Designing a minibinder against an archaeal RNA polymerase subunit

A tyrosine on one of the target's helices, with a lysine beside it, offers a binder an aromatic ring and a hydrogen-bonding hydroxyl. Beyond it lie loops and strands bearing hydrophobic, polar and basic side chains. The target is the RNA polymerase subunit H/Rpb5 C-terminal domain-containing protein from a Candidatus Bathyarchaeota archaeon, and the 94-residue binder meets it with its first and third helices. All structures and binding effects here are computed, not measured in a laboratory.

Target sequence: MSKEIKKKDVTFEHELMPKHSIIAKKDLEILLKKYHIQPYQLPSILVSDPAVEALEAKPGDVIKVIRKSSTAGEIFAYRYVVED

Starting binder sequence: SNASAESARRAANARRYAEMMVEDVRDLLEALARKHGVSERDVRRFMRELERRARELRERIRGERNPDRIVRDIDRFTEQALRIMERMVRAAQQ

Here is the predicted structure of the unmutated complex.
């Protein structure tokens, strides 16, 4: 598919777009404890953001953004949903 | 309005989050190096590259008042870190 044959770009080693999911309550508790923070201290994302709307997430939810690589594993980022 | 105060609070939180991310990717690099048997020389090489990107991130966000820009810079750093780790693992497989 990829025109450039970035075998790395179209292989299982690199995803073209990160995945978003609503973080599970148990995983959120682990995250907050690890960093000694509250959810609102995470970077914000608006409830009107297309990714948030696609998940039907609500203000107060935490979104887990997952960048996967078959070579390097996964890096997680997090966003706290707020009202516009 | 309170938009300026909220923006300042969000910027401070974003800078704290940046340090969390730098710590996480550093730990991940070390864990991947152990998993894949990366030579000590290569670990130092790729860790130095990661640290350079972390310093660039810190410098870029230090005076930034716009939290959205800080978050975008953190995302860019995370992508750079992933590419560094991919190169490190591939080098060990040669």
């Amino acid at each position: 598919m990829s025109k450039e044959i970035k075998k790395k770009d179209v292989t299982f080693e690199h995803e073209l777009m990160p995945k978003h999911s609503i973080i599970a309550k148990k995983d959120l508790e682990i995250l907050l404890k690890k960093y000694h923070i509250q959810p609102y201290q995470l970077p914000s994302i608006l409830v009107s953001d297309p990714a948030v709307e696609a998940l039907e997430a609500k203000p107060g939810d935490v979104i887990k953004v997952i960048r996967k690589s078959s070579t390097a594993g996964e890096i997680f980022a997090y966003r706290y949903v707020v009202e516009d | 309005s309170n938009a300026s105060a909220e923006s300042a609070r969000r910027a401070a939180n974003a800078r704290r989050y940046a340090e969390m991310m730098v710590e996480d990717v550093r730990d991940l690099l070390e864990a991947l190096a152990r998993k894949h048997g990366v030579s000590e020389r290569d670990v130092r090489r790729f860790m130095r590259e990661l640290e350079r990107r972390a310093r660039e991130l810190r410098e870029r966000i230090r005076g930034e008042r716009n939290p959205d820009r800080i978050v975008r810079d953190i995302d860019r750093f995370t992508e750079q870190a992933l590419r560094i780790m991919e190169r490190m693992v591939r080098a060990a497989q040669q």

Each mutant makes one replacement in the current lead, initially the starting binder, and is compared with that lead.

The first mutant, L82F, alters a third-helix leucine that rests against the target's Ser69 and Ile75. Predicted affinity falls. The phenylalanine keeps Ile75 and reaches the target's Leu16 and Ala72 but leaves Ser69, so the larger ring may fit this space less well.

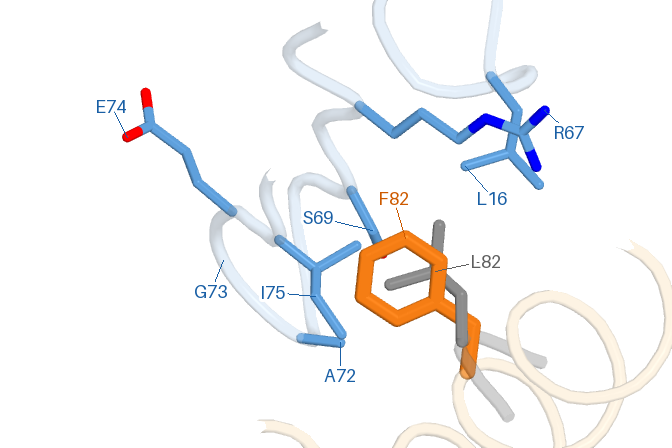
L82F near the target's Leu16, Ser69, Ala72 and Ile75, with the old side chain gray, the new one orange and target residues blue. The close-ups each come from a single predicted structure, whose polar contacts are dashed; the text goes by what most predictions agree on, which may be fewer bonds.

One turn along, E86K replaces a glutamate that hydrogen-bonds to and lies against Ser69 in a target loop. The result is a large predicted loss. Lysine only grazes the target's Phe12, Thr71 and Ala72, and the binder's Leu82 leaves Ser69, although its Val25 gains Ile75. The loop probably prefers a carboxylate to accept its hydrogen bonds.

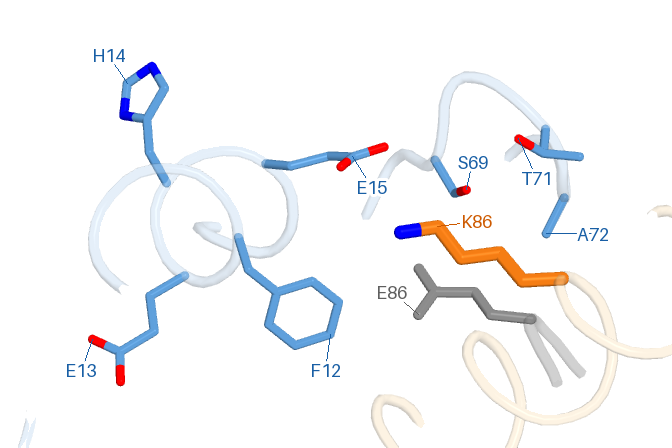
E86K with the target's Phe12, Ser69, Thr71 and Ala72.

E86R exchanges the same Ser69-bound glutamate for arginine. This mutant is predicted to bind far worse. Arginine leans on the target's Thr71 without bonding to Ser69, and the binder's Val25 again meets Ile75. Reversing the charge is a plausible shared cause.

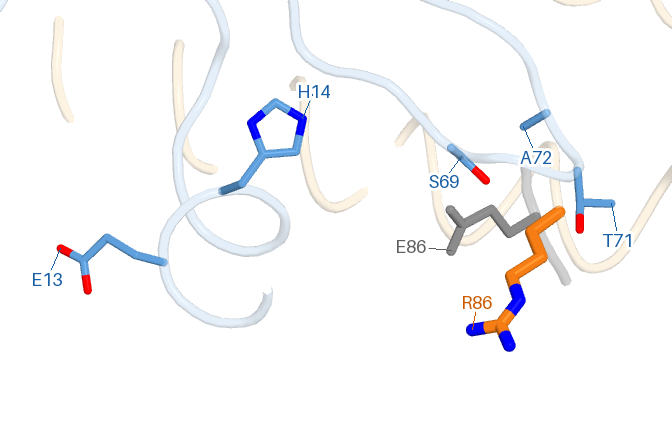
E86R with the target's Ser69, Thr71 and Ala72.

On the first helix, N13Q lengthens an asparagine that touches the target's Gln41. Predicted affinity holds about level. Glutamine makes the same contact, so extra reach alone seems to add nothing, and Asn13 stays.

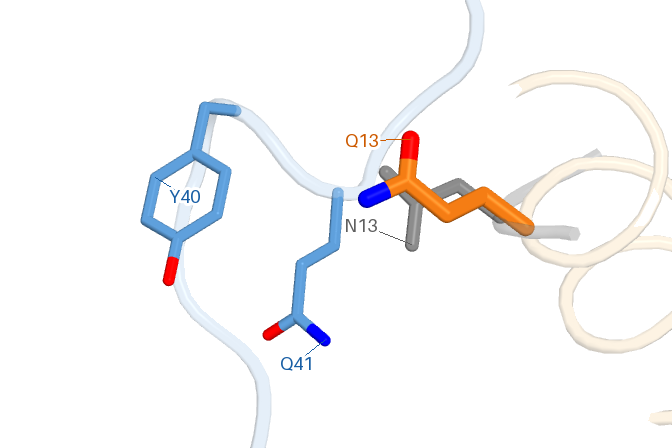
N13Q beside the target's Tyr40 and Gln41.

D75I removes a third-helix aspartate that forms a salt bridge with Arg79 on a target strand. Predicted affinity falls steeply. No reliable bound arrangement emerges, so new contacts cannot be described, but isoleucine has no charge with which to pair the arginine.

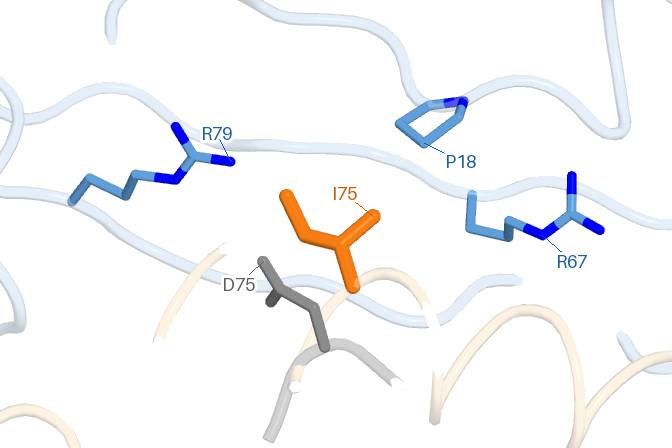
D75I with the target's Pro18, Arg67 and Arg79.

D75Y puts tyrosine in place of that same partner of Arg79. It underperforms in silico by a wide margin. Again the binder cannot be placed with confidence. Since aliphatic and aromatic substitutes fare alike, the negative charge is probably what matters.

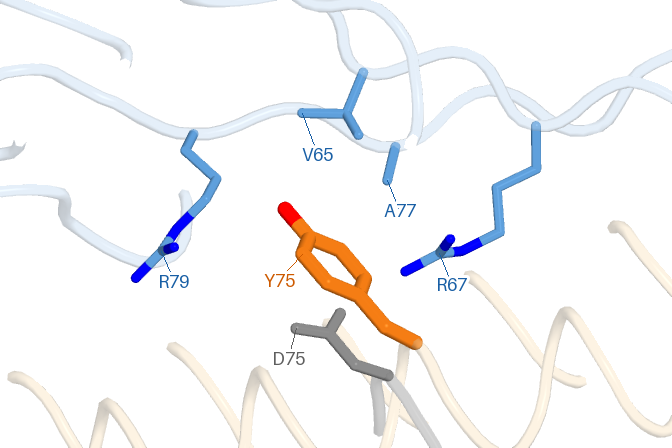
D75Y with the target's Val65, Arg67, Ala77 and Arg79.

N13D gives a charge to the asparagine lying against the target's Gln41. Predicted affinity rises. Aspartate keeps the contact and adds a hydrogen bond to Gln41, plausibly because a carboxylate is a stronger acceptor than an amide. This mutant becomes the current lead.

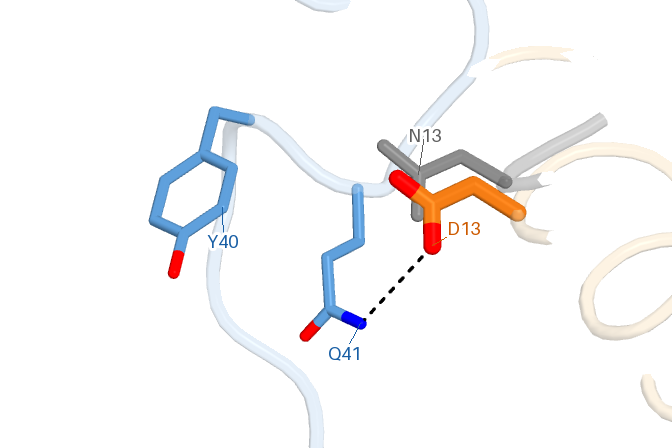
N13D beside the target's Tyr40 and Gln41.

Next door, A14M enlarges an alanine that has no consistent contact with the target. The replacement is predicted to be harmless, though no help. Methionine reaches the target's Leu42 and Pro43, and the contacts do not explain why this brings no benefit. Ala14 is retained.

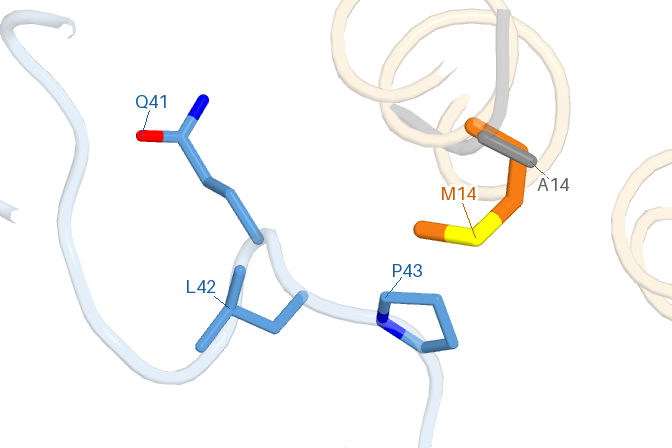
A14M with the target's Gln41, Leu42 and Pro43.

Y17G strips away a first-helix tyrosine that covers the target's Leu42 and Pro43 and hydrogen-bonds to the backbone of its Tyr78. Surprisingly, predicted affinity barely moves. Glycine only brushes Pro43, the binder's Asp13 loses its hydrogen bond, and its Val71 and Leu82 leave Pro43 and Ser69, while its Met21 gains the target's Ile75. A shift in seating may compensate, though that is uncertain. The current lead keeps Tyr17.

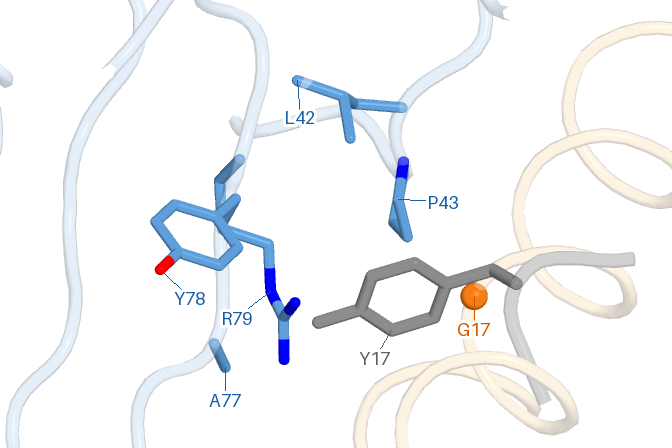
Y17G with the target's Leu42, Pro43 and Tyr78.

Y17E instead sets glutamate where that tyrosine meets Leu42, Pro43 and Tyr78. A large predicted loss follows. No trustworthy complex is obtained. Because glycine is tolerated, the likely problem is burying a charge against a hydrophobic patch, more than losing the ring.

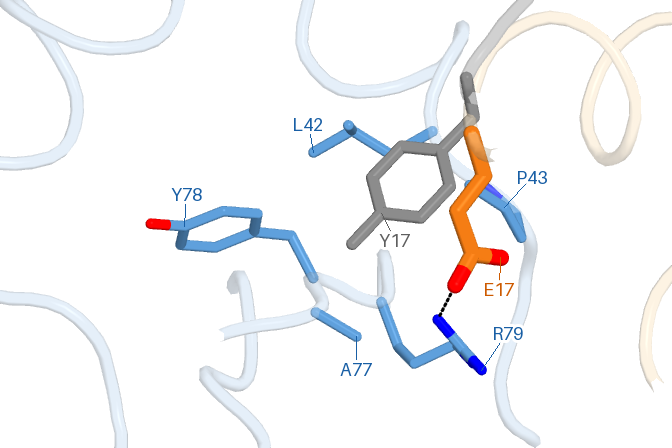
Y17E with the target's Leu42, Pro43 and Tyr78.

V71Q changes a third-helix valine that also sits on the target's Pro43. It is predicted to be harmful. Glutamine still touches the proline, so the contacts alone do not account for this, but a flexible polar side chain may suit the nonpolar ring less well.

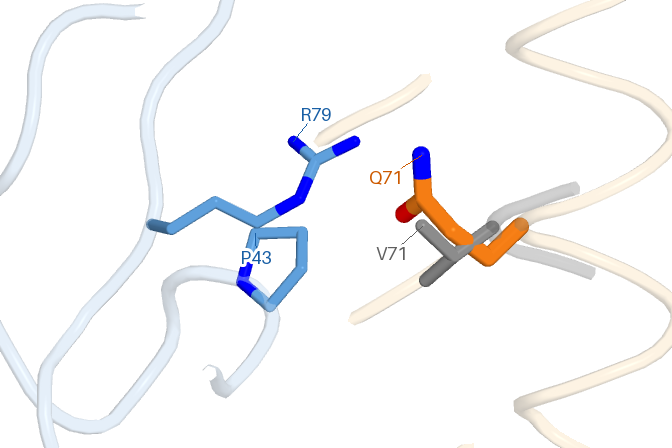
V71Q near the target's Pro43 and Arg79.

E86D shortens the glutamate that, in the current lead, hydrogen-bonds to the target's Ser69 and touches both Ser69 and Thr71. Predicted binding is essentially unchanged. Aspartate hydrogen-bonds to both residues, including the Thr71 backbone, suggesting that either acid can serve this loop. Glu86 remains.

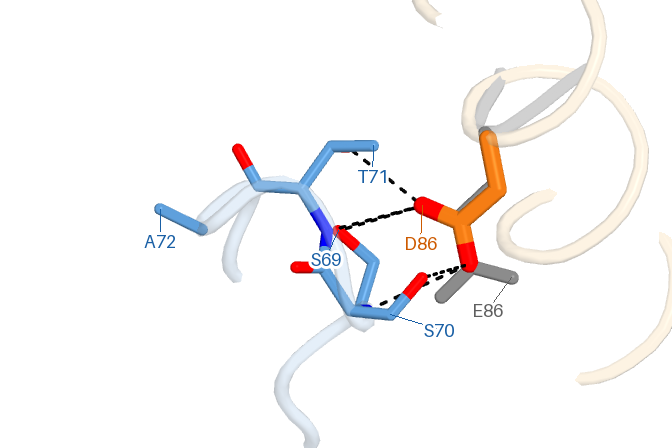
E86D with the target's Ser69, Ser70, Thr71 and Ala72.

E86F swaps that glutamate on Ser69 and Thr71 for an aromatic ring. The mutant underperforms in silico. Phenylalanine lies on the target's Phe12, as do the binder's Arg83 and Leu82, and Leu82 also trades Ser69 for the target's Leu16. The new packing apparently cannot make up for an acid at the loop.

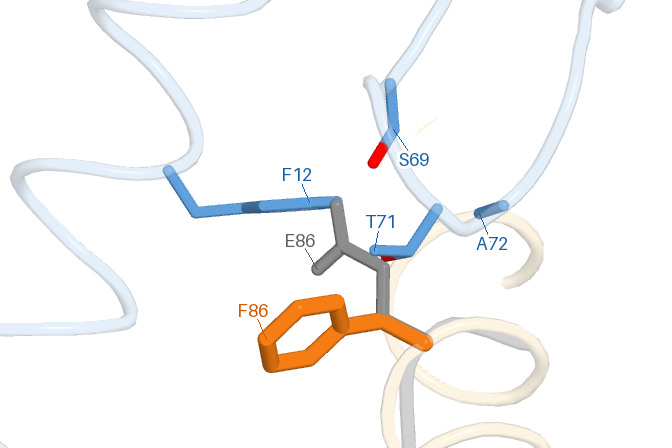
E86F with the target's Phe12, Ser69, Thr71 and Ala72, the old binder overlaid on the new pose.

Near the end of the third helix, R90N replaces an arginine that hydrogen-bonds to the target's Thr71. The effect is predicted to be neutral. Asparagine scarcely reaches the threonine, which suggests that this peripheral bond contributes little. Arg90 is kept.

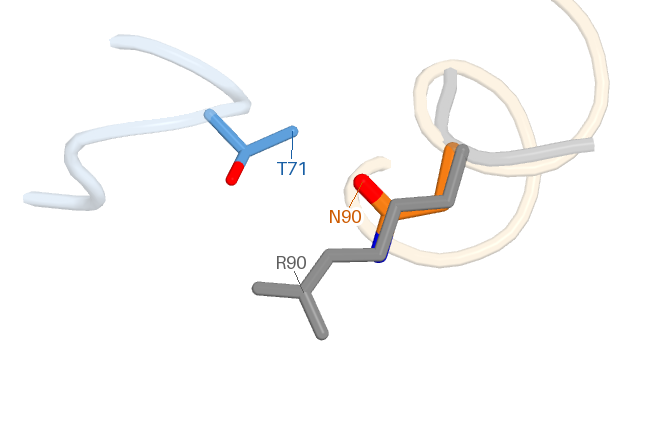
R90N beside the target's Thr71.

D24E lengthens a first-helix aspartate that forms a salt bridge with the target's Lys34 and a hydrogen bond with its Tyr35. This brings a predicted gain. Glutamate preserves both and also lies against Tyr35, although the binder's Thr78 loses touch with Ile75. The extra methylene probably lets it rest on the ring while still reaching its polar partners. This mutant is now the current lead.

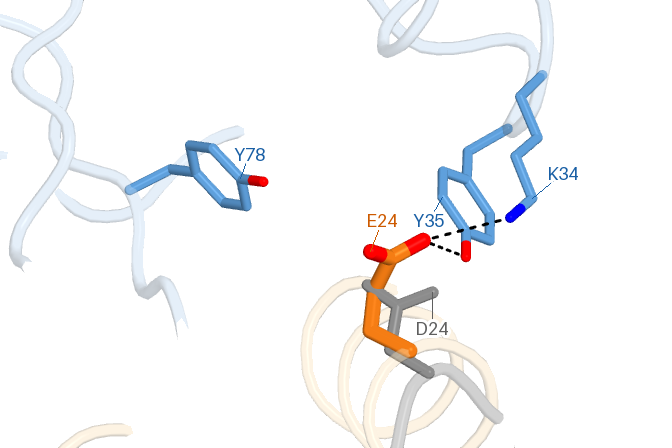
D24E with the target's Lys34, Tyr35 and Tyr78.

E86R is tried in this new background, again replacing the glutamate on the target's Ser69 and Thr71. It is predicted to bind worse. This time arginine does hydrogen-bond to Ser69 and touches Ala72, but the binder's Val89 leaves Thr71. A bond to the serine thus seems insufficient without a compact, acidic side chain.

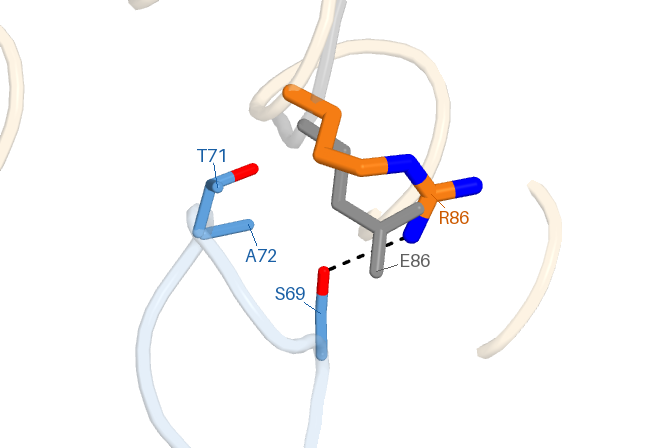
E86R in the D24E background, with the target's Ser69, Thr71 and Ala72.

The best design carries N13D and D24E. It is predicted to bind far better than the starting binder, and its interface is modelled with confidence.

Final binder sequence: SNASAESARRAADARRYAEMMVEEVRDLLEALARKHGVSERDVRRFMRELERRARELRERIRGERNPDRIVRDIDRFTEQALRIMERMVRAAQQ

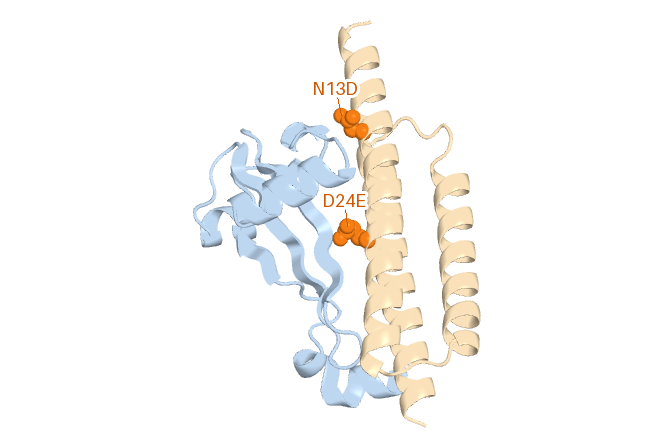
The final complex, with the target pale blue, the binder pale orange and the side chains that differ from the start as orange spheres.

The predictions favor a binder that places acids around a hydrophobic center. On the third helix, they favor aspartate at position 75 to pair with the target's Arg79, and glutamate or aspartate at 86 for the Ser69 and Thr71 loop. On the first, they favor aspartate at 13 for the target's Gln41 and glutamate at 24 for its Lys34 and Tyr35. The binder's Asp27 and Glu79 also form salt bridges, with Lys34 and Arg67 respectively, but their importance is untested.

Between the acids, the predictions prefer the modest nonpolar side chains of the binder's Val71 on Pro43 and Leu82 on the target's Ile75. Binder position 17 accepts tyrosine or even glycine, while 14 and 90 tolerate the replacements tried. The choices to avoid, by these predictions, are an uncharged hydrophobic residue at 75, a basic or aromatic one at 86, an acid at 17, glutamine at 71 and a bulky ring at 82.